User: What is the starting design, and how does it sit on its target?

The target is an acyl carrier protein from Actinomycetes: MTPQKARELAALSLEMVAPNIDTARVGWDADLREDLGLDSLDFLSFVEGLSDESGLRIEEDDYPELFTLNGCVAYLTRQA

The binder is an antibody Fv: VH: QVQLQQWGAGLLKPSETLSLTCGVYGETLRRYIWSWVRQPPGKRLEWIGEIFGSGSTNYHPSLKSRVTISLDMSKNQFSLNLTSVTAADTAVYFCARSGFSIYDALDPWGQGTLVTVSS VL: DIQMTQSPSFVSASVGDRVTITCRASQGIKNNLAWYQQKPGKAPKLVIYAASNLQSGVPSRFSGSGSGTEFTLTISSLQPEDFATYYCQHDYTLSSFGQGTKLEIK

Predicted starting complex, target first:
């Protein structure tokens, strides 16, 4: 997908699990778990949202790149 | 399940602004990508542009200076404004839904609105 | 911009015929291609998505194939209700449509 679609999807997916976080103000290199406070279930729900909306099968080996929004954008633009 | 219904004025004079609205039923605007497509009589489909649930837009380069697509989240509607119309803008205008996946195409579509620009 | 070119622009065919319509992209679009059927006065209907996937409710006589730059829509045994205009479309970048293929009875 285009970088623009990837950014929109990453922001949407984070909003769905953590509606308090303003993606216009958050650092996109911030760690979703350590810096933004997502627990294990929140992170898995976030990845599920990315997978469902993109149509990609996301494997556990892919998760390290998905701990930041910019990592998600790079993953989505490369894979989709 | 998801349905799109569209409305707006169908007869315009040159230089007026085309204004159409698409109501979305069965899904929130936030989740998908929302598009406008037009078809001049007897001619091919022309993609106009799209809007994301965030309010970000993409427009066809030939129309970018005249087109605005907007959201109204409270009414679950999105709209098309096209300024400075001429006879070349006479077409049936459609709204449609798309998504982020290659498995998402334009589906469903609105019923279409014929807009005629008189001389 | 990625340009989509359909061929032929016009097909005259009889009920029961096999029809093949081609769509070419000016750049690689992987399988980001959809096919639509449009009858006069109606909105287009999705037939094929992701180059080869049949939309729910579309008869199995419709099939799509191809990837990259070259794609085909095939109707294996033409029925009276299949006479329409067919469009290909991509959204790999900013979306665009092919010019259409009008399929007429004869």
């Amino acid at each position: 997908m285009t970088p623009q679609k990837a950014r929109e999807l990453a922001a949407l997916s984070l909003e769905m699990v953590a509606p308090n976080i303003d993606t216009a103000r958050v650092g996109w290199d911030a760690d979703l778990r350590e810096d933004l406070g997502l627990d294990s279930l929140d992170f898995l729900s976030f990845v599920e949202g990315l997978s469902d909306e993109s149509g990609l099968r996301i494997e556990e080996d892919d998760y390290p790149e998905l701990f930041t929004l910019n990592g998600c954008v790079a993953y989505l633009t490369r894979q989709a | 399940q998801v349905q799109l219904q569209q409305w707006g004025a169908g007869l315009l004079k040159p230089s007026e602004t085309l204004s159409l609205t698409c109501g979305v039923y069965g899904e929130t605007l936030r989740r998908y990508i929302w598009s406008w497509v037009r078809q001049p009589p007897g001619k091919r489909l022309e993609w106009i542009g799209e809007i994301f649930g965030s309010g970000s837009t993409n427009y066809h380069p030939s129309l970018k200076s005249r087109v605005t697509i907007s959201l109204d989240m409270s009414k679950n509607q999105f709209s098309l404004n096209l300024t400075s119309v001429t006879a070349a803008d006479t077409a049936v205008y459609f709204c449609a839904r798309s998504g982020f996946s290659i498995y998402d195409a334009l589906d469903p579509w609105g019923q279409g609105t014929l807009v005629t620009v008189s001389s | 911009d990625i340009q989509m070119t359909q061929s032929p622009s016009f097909v005259s065919a009889s009920v029961g015929d096999r029809v093949t319509i081609t769509c070419r992209a000016s750049q690689g679009i992987k399988n980001n291609l959809a096919w639509y059927q449009q009858k006069p006065g109606k909105a287009p209907k999705l037939v094929i998505y992701a180059a080869s996937n049949l939309q729910s409710g579309v008869p199995s006589r419709f099939s799509g194939s191809g990837s990259g730059t070259e794609f085909t829509l095939t109707i294996s045994s033409l029925q009276p209700e299949d006479f329409a205009t067919y469009y290909c479309q991509h959204d790999y970048t900013l979306s665009s449509f092919g010019q259409g293929t009008k399929l007429e009875i004869k």

Advisor: It lies across a mostly helical patch. Heavy-chain Phe52 and Phe100 pack around target Lys5 and Glu8, while heavy-chain Arg30, heavy-chain Arg31 and light-chain Asp91 form salt bridges to target Glu15, Glu53 and Lys5, respectively. Numbering is sequential along each chain, not by an antibody scheme. All structures and outcomes here are computed, not measured.

User: What does heavy-chain Ser98→Glu + Phe100→Tyr do?

Advisor: Ser98 has no steady contact; Phe100 packs against target Lys5, Glu8, Leu9, Leu12 and Glu53. The pair is expected to enhance affinity and becomes the working design. Glu98 forms a salt bridge with Lys5, while Tyr100 retains the first three contacts. The added charge pairing probably helps, though neither edit is tested alone.

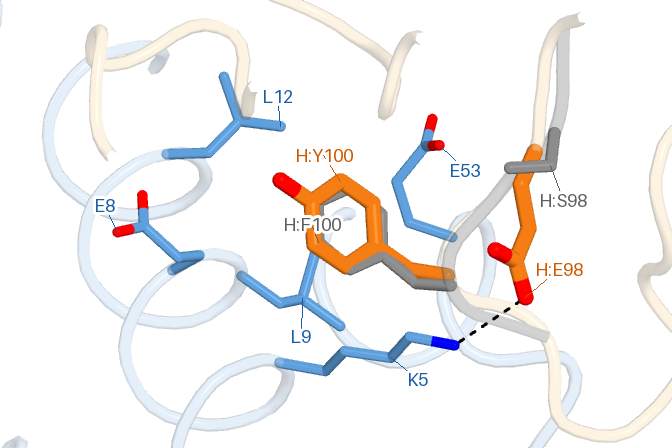
Heavy-chain Ser98→Glu + Phe100→Tyr, with old side chains gray, new ones orange, and target Lys5, Glu8, Leu9, Leu12 and Glu53 blue. Each close-up shows one of several predicted models, with close polar atoms joined by dashes; a bond that most other predictions lack is treated as absent in the text.

User: And heavy-chain Arg31→His + Ser54→Trp + Tyr103→Leu?

Advisor: Arg31 pairs with target Glu53, heavy-chain Ser54 hydrogen-bonds to target Glu8, and Tyr103 grazes target Gly55. This variant is expected to reduce affinity sharply and is dropped. It cannot be placed reliably on the target, so lost charge and tryptophan's bulk are only possible explanations.

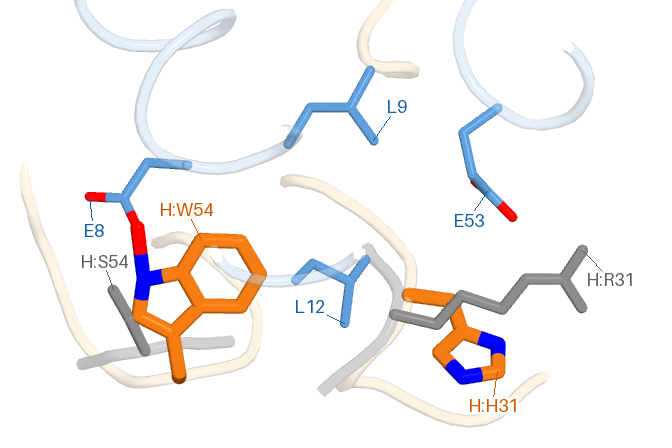
Heavy-chain Arg31→His + Ser54→Trp near target Glu8, Leu9, Leu12 and Glu53.

User: What about heavy-chain Tyr100→Pro + Ser101→Pro?

Advisor: Tyr100 covers target Lys5, Glu8 and Leu9; Ser101 hydrogen-bonds to the backbone of target Glu53 and Ser54. The prolines are expected to reduce affinity, so the working design stays. The antibody shifts, with Pro100 against Glu53 and Pro101 making only glancing contacts. New heavy-chain contacts, including Asp104 pairing with Lys5, apparently cannot offset losing the ring and constraining the loop.

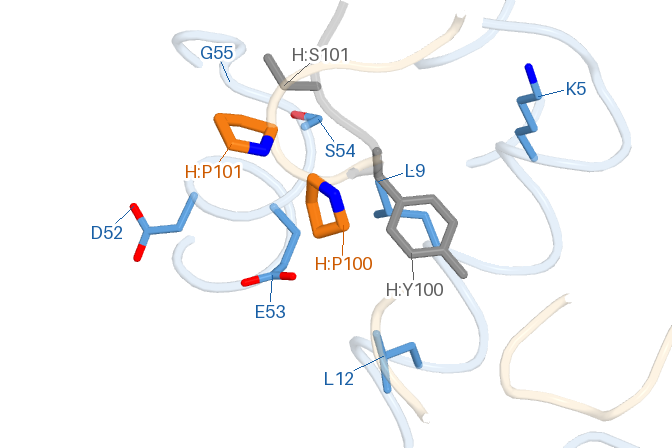
Heavy-chain Tyr100→Pro + Ser101→Pro near target Lys5, Leu9, Glu53 and Ser54.

User: How does heavy-chain Tyr100→Leu + Ile102→Trp + light-chain Thr93→Asp fare?

Advisor: Tyr100 packs as before, Ile102 touches target Ala80 and shares a backbone hydrogen bond with target Ser54, and Thr93 has no steady contact. The combination is expected to reduce affinity greatly and is discarded. Leu100 keeps target Glu8 and Leu9 but loses Lys5. Trp102 packs on target Met1 and Ala80 without the backbone bond, and Asp93 finds no partner. Either heavy-chain loss could matter.

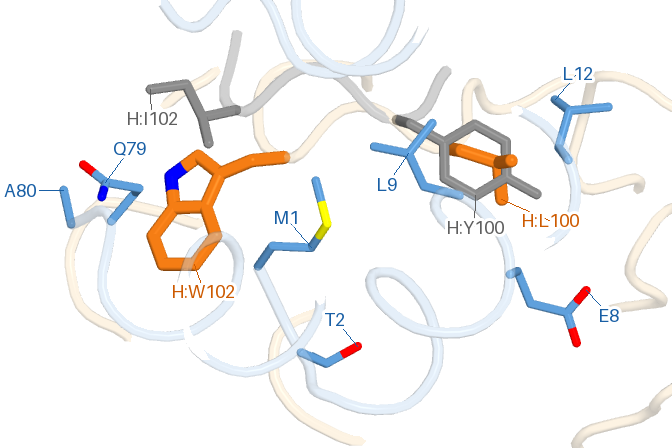
Heavy-chain Tyr100→Leu + Ile102→Trp near target Met1, Glu8, Leu9 and Ala80.

User: Suppose heavy-chain Arg31→His + Tyr100→Pro + Ser101→Pro come together?

Advisor: These residues supply the salt bridge to target Glu53, the packing around target Lys5, and hydrogen bonds to the target backbone. Replacing them is expected to reduce affinity steeply, so nothing carries forward. The antibody shifts again, and His31 rests against target Met16. The drop exceeds that with the prolines alone, suggesting that Arg31's salt bridge contributes.

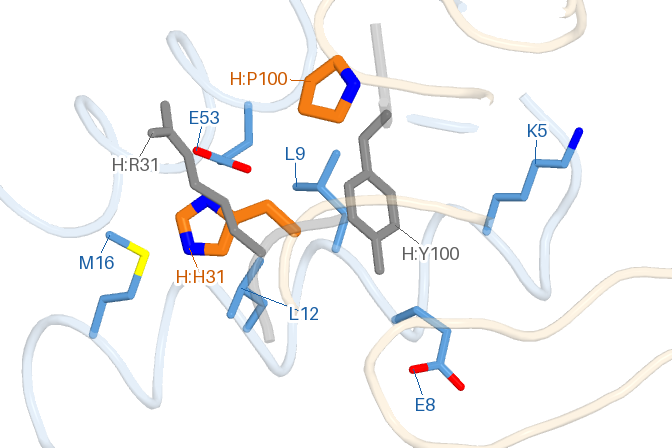
Heavy-chain Arg31→His + Tyr100→Pro near target Lys5, Glu8, Met16 and Glu53.

User: What happens with heavy-chain Phe52→Arg + Ser54→His?

Advisor: Phe52 lies against target Gln4, Lys5 and Glu8, and heavy-chain Ser54 hydrogen-bonds to that glutamate. This pair is expected to reduce affinity markedly and is set aside. No dependable binding orientation emerges. A positive charge beside Lys5, or crowding at Glu8, might be responsible.

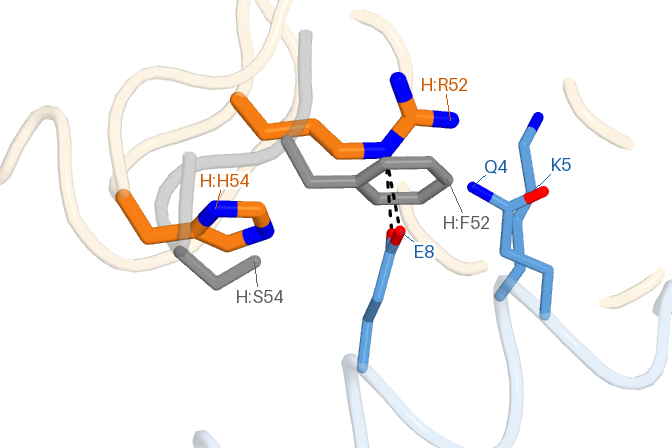
Heavy-chain Phe52→Arg + Ser54→His near target Gln4, Lys5 and Glu8.

User: And heavy-chain Ser54→Tyr + Ser101→Asn?

Advisor: The first serine bonds to target Glu8, the second to the backbone of target Glu53 and Ser54. The variant is expected to reduce affinity substantially, and both serines stay. Tyr54 packs from target Glu8 to Glu15, hydrogen-bonding to Ala11's backbone and Glu15, while Asn101 touches target Met1, Ser54 and Leu56. However, the original hydrogen bonds disappear and heavy-chain Arg30 leaves target Leu12. The tyrosine may gain contacts at its neighbor's expense.

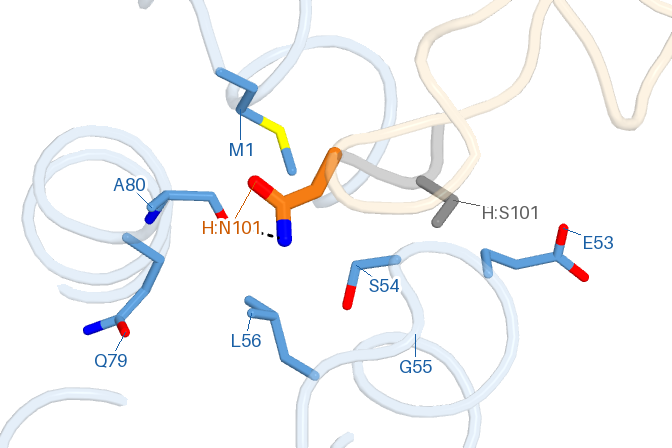
Heavy-chain Ser101→Asn near target Met1, Glu53, Ser54 and Leu56.

User: What of heavy-chain Glu98→Gln + Tyr100→Phe + Tyr103→Arg?

Advisor: Glu98 pairs with target Lys5, Tyr100 packs alongside, and Tyr103 skims target Gly55. Together the edits are expected to reduce affinity, and none is kept. Gln98 only brushes Lys5, Phe100 preserves the packing and adds target Glu53, and Arg103 has no steady contact. Heavy-chain Ser101 also loses its bond to Glu53. Neutralizing Glu98 is a plausible cause.

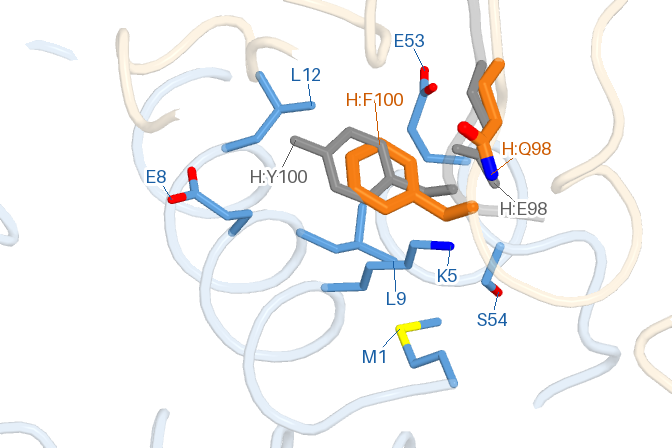
Heavy-chain Glu98→Gln + Tyr100→Phe near target Lys5, Glu8, Leu9 and Glu53.

User: How about heavy-chain Arg30→Lys + Ile33→Leu + Glu98→Gln?

Advisor: Arg30 touches target Leu12 and pairs with Glu15; Ile33 and Glu98 both meet target Lys5. The working design stands, as this variant is expected to reduce affinity. Lys30 keeps the salt bridge but loses Leu12, and Leu33 still packs on Lys5. Again Gln98 cannot form a salt bridge and heavy-chain Ser101 loses its bond to target Glu53, which points toward the shared edit without isolating it.

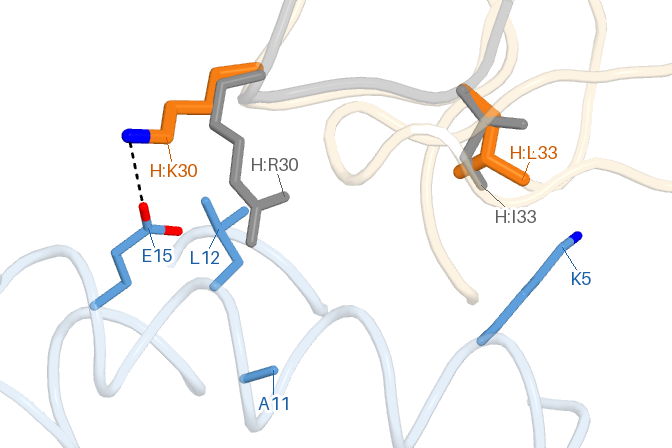
Heavy-chain Arg30→Lys + Ile33→Leu near target Lys5, Leu12 and Glu15.

User: What about heavy-chain Arg30→Gly + light-chain Asn32→Glu?

Advisor: Arg30 engages target Leu12 and Glu15, while Asn32 grazes target Ala80. These edits are expected to reduce affinity and are left behind. Glu32 hydrogen-bonds to target Met1's backbone, but Gly30 hardly reaches Leu12, and heavy-chain Ser101 loses both hydrogen bonds. The missing Glu15 salt bridge probably contributes.

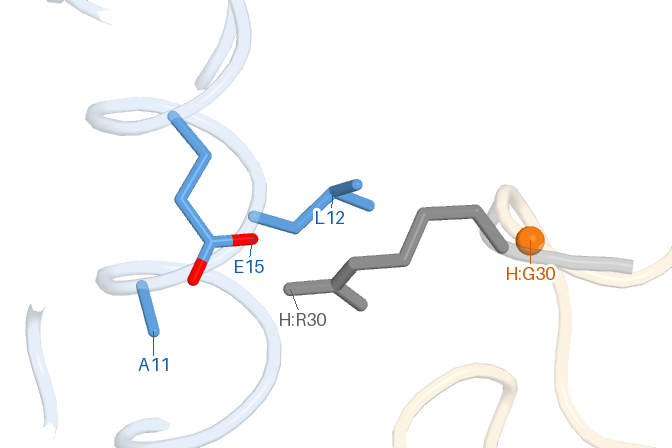
Heavy-chain Arg30→Gly near target Ala11, Leu12 and Glu15.

User: And heavy-chain Asn58→Thr + Tyr100→Lys + Ser101→Tyr?

Advisor: Asn58 hydrogen-bonds to target Gln4, Tyr100 covers target Lys5, Glu8 and Leu9, and Ser101 holds the target backbone. This set is expected to reduce affinity considerably and is not retained. Thr58 preserves its bond, Lys100 turns toward target Asp52 and Glu53, and Tyr101 takes over Lys5 and Leu9. A ring one position along seems a poor substitute for Tyr100.

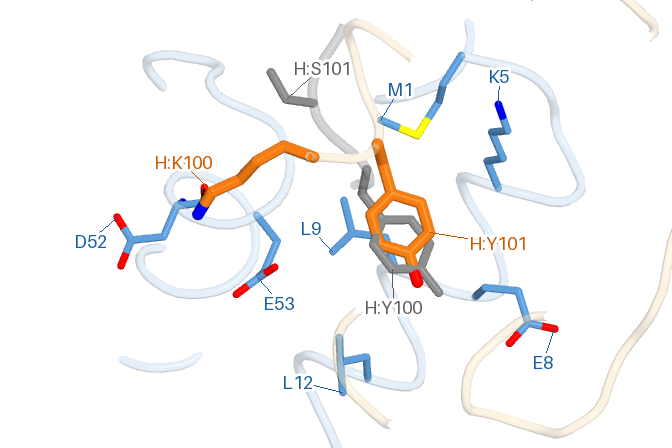
Heavy-chain Tyr100→Lys + Ser101→Tyr near target Lys5, Leu9, Asp52 and Glu53.

User: What does heavy-chain Arg30→Tyr + Thr57→Ser + Tyr103→Met do?

Advisor: Arg30 meets target Leu12 and Glu15; Thr57 and Tyr103 lightly touch target Gln4 and Gly55, respectively. The variant is expected to reduce affinity strongly, leaving the working design unchanged. Tyr30 keeps Leu12 but loses the salt bridge, and the other two have no steady contact. Packing alone seems insufficient at heavy-chain position 30, though heavy-chain Ser101 also loses its bond to target Ser54.

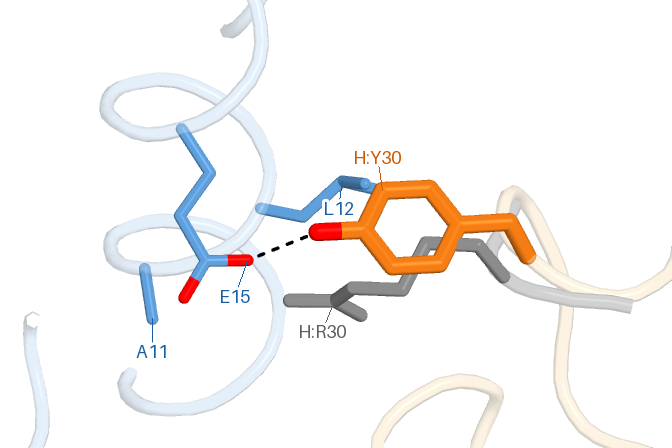
Heavy-chain Arg30→Tyr near target Ala11, Leu12 and Glu15.

User: How does heavy-chain Ala105→Ser + light-chain Lys30→Gly compare?

Advisor: Ala105 has no steady contact, and Lys30 only skims target Ala80. Affinity is expected to stay about the same, so the working design remains. Neither replacement holds a contact, consistent with both positions being peripheral.

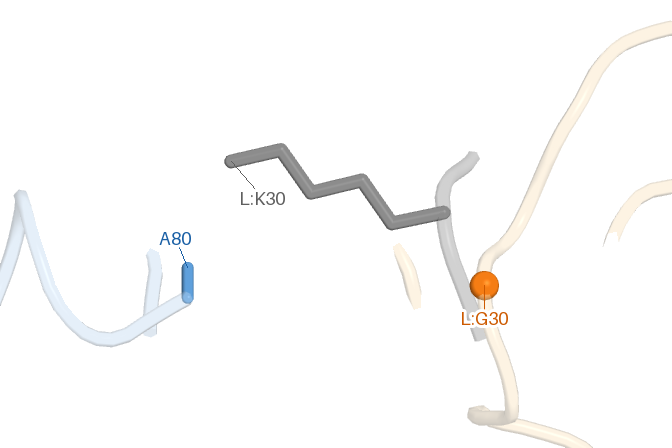
Light-chain Lys30→Gly near target Ala80.

User: And heavy-chain Phe52→Tyr + light-chain Thr93→Asp?

Advisor: Phe52 packs on target Gln4, Lys5 and Glu8; Thr93 has no steady partner. This pair is expected to enhance affinity and joins the working design. Tyr52 keeps all three contacts, and Asp93 makes none. Heavy-chain Arg30 and Tyr100 gain packing on target Glu15 and Glu53, respectively. The fit may be snugger, but neither edit can be credited alone.

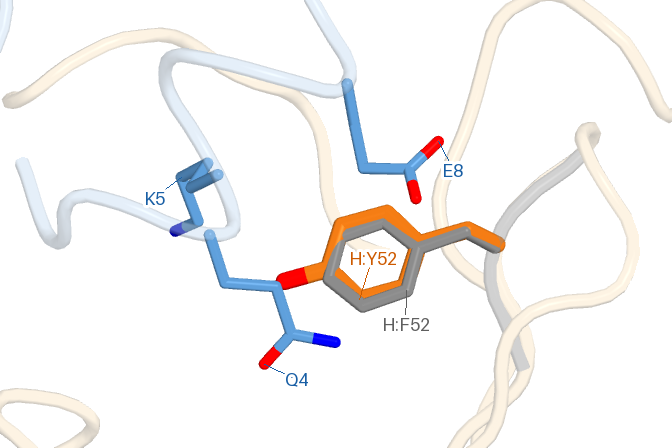
Heavy-chain Phe52→Tyr near target Gln4, Lys5 and Glu8.

User: What about heavy-chain Thr28→Ser + Ser101→Arg + light-chain Tyr92→His?

Advisor: Thr28 has no steady contact, Ser101 bonds to the backbone of target Glu53 and Ser54, and Tyr92 brushes target Thr2. The trio is expected to enhance affinity and becomes the working design. Ser28 and His92 hold no contacts, and Arg101 only grazes Glu53 and Ser54. Heavy-chain Ile102 loses its backbone bond but gains target Gln79, while heavy-chain Tyr103 gains target Ala80. The contacts do not clearly explain the gain, but those backbone bonds appear dispensable.

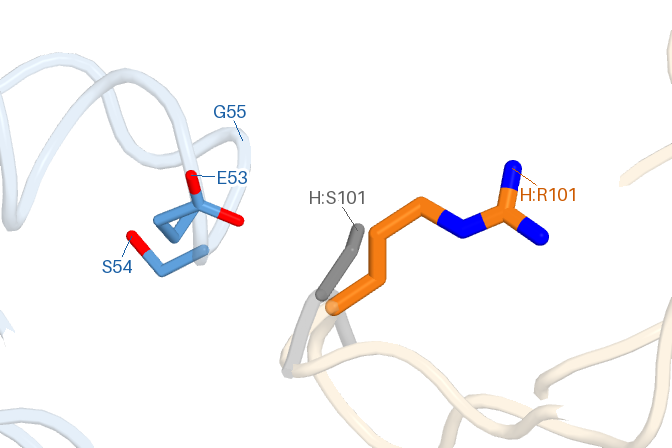
Heavy-chain Ser101→Arg near target Glu53, Ser54 and Gly55.

User: Which design comes out best overall?

Advisor: That latest working design, with a confidently modelled interface, is expected to enhance affinity greatly over the start. It carries heavy-chain Thr28→Ser + Phe52→Tyr + Ser98→Glu + Phe100→Tyr + Ser101→Arg + light-chain Tyr92→His + Thr93→Asp.

Its sequence is: VH: QVQLQQWGAGLLKPSETLSLTCGVYGESLRRYIWSWVRQPPGKRLEWIGEIYGSGSTNYHPSLKSRVTISLDMSKNQFSLNLTSVTAADTAVYFCAREGYRIYDALDPWGQGTLVTVSS VL: DIQMTQSPSFVSASVGDRVTITCRASQGIKNNLAWYQQKPGKAPKLVIYAASNLQSGVPSRFSGSGSGTEFTLTISSLQPEDFATYYCQHDHDLSSFGQGTKLEIK

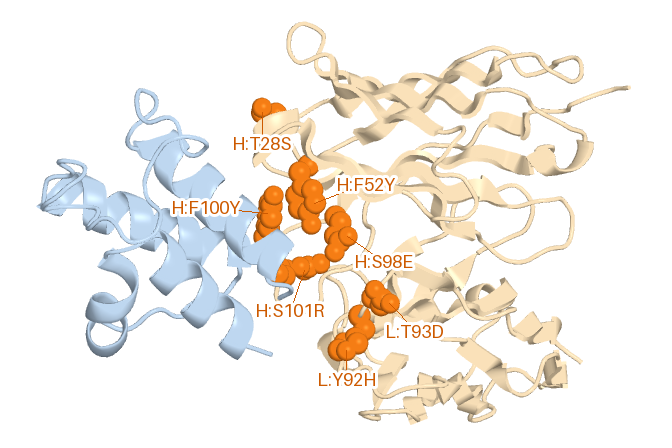
The whole final complex, with the target pale blue, the binder pale orange, and side chains that differ from the start as orange spheres.

User: So what does this target want from a binder?

Advisor: The predictions favor surrounding target Lys5 with acids at heavy-chain 98 and light-chain 91, aromatic rings at heavy-chain 52 and 100, and a hydrophobic side chain at heavy-chain 33. They favor arginines at heavy-chain 30 and 31 for target Glu15 and Glu53, small hydrogen-bonding side chains at heavy-chain 54 and 56 for target Glu8, and a polar one at heavy-chain 58 for target Gln4. Heavy-chain Ile102 and Tyr103 add packing near the target's C-terminus.

Since edits come in groups, single-position lessons remain inferences. On the heavy chain, the predictions argue against removing the charges at 30, 31 or 98, replacing the rings at 52 or 100 with nonaromatic residues, adding bulk at 54, or placing consecutive prolines at 100 and 101.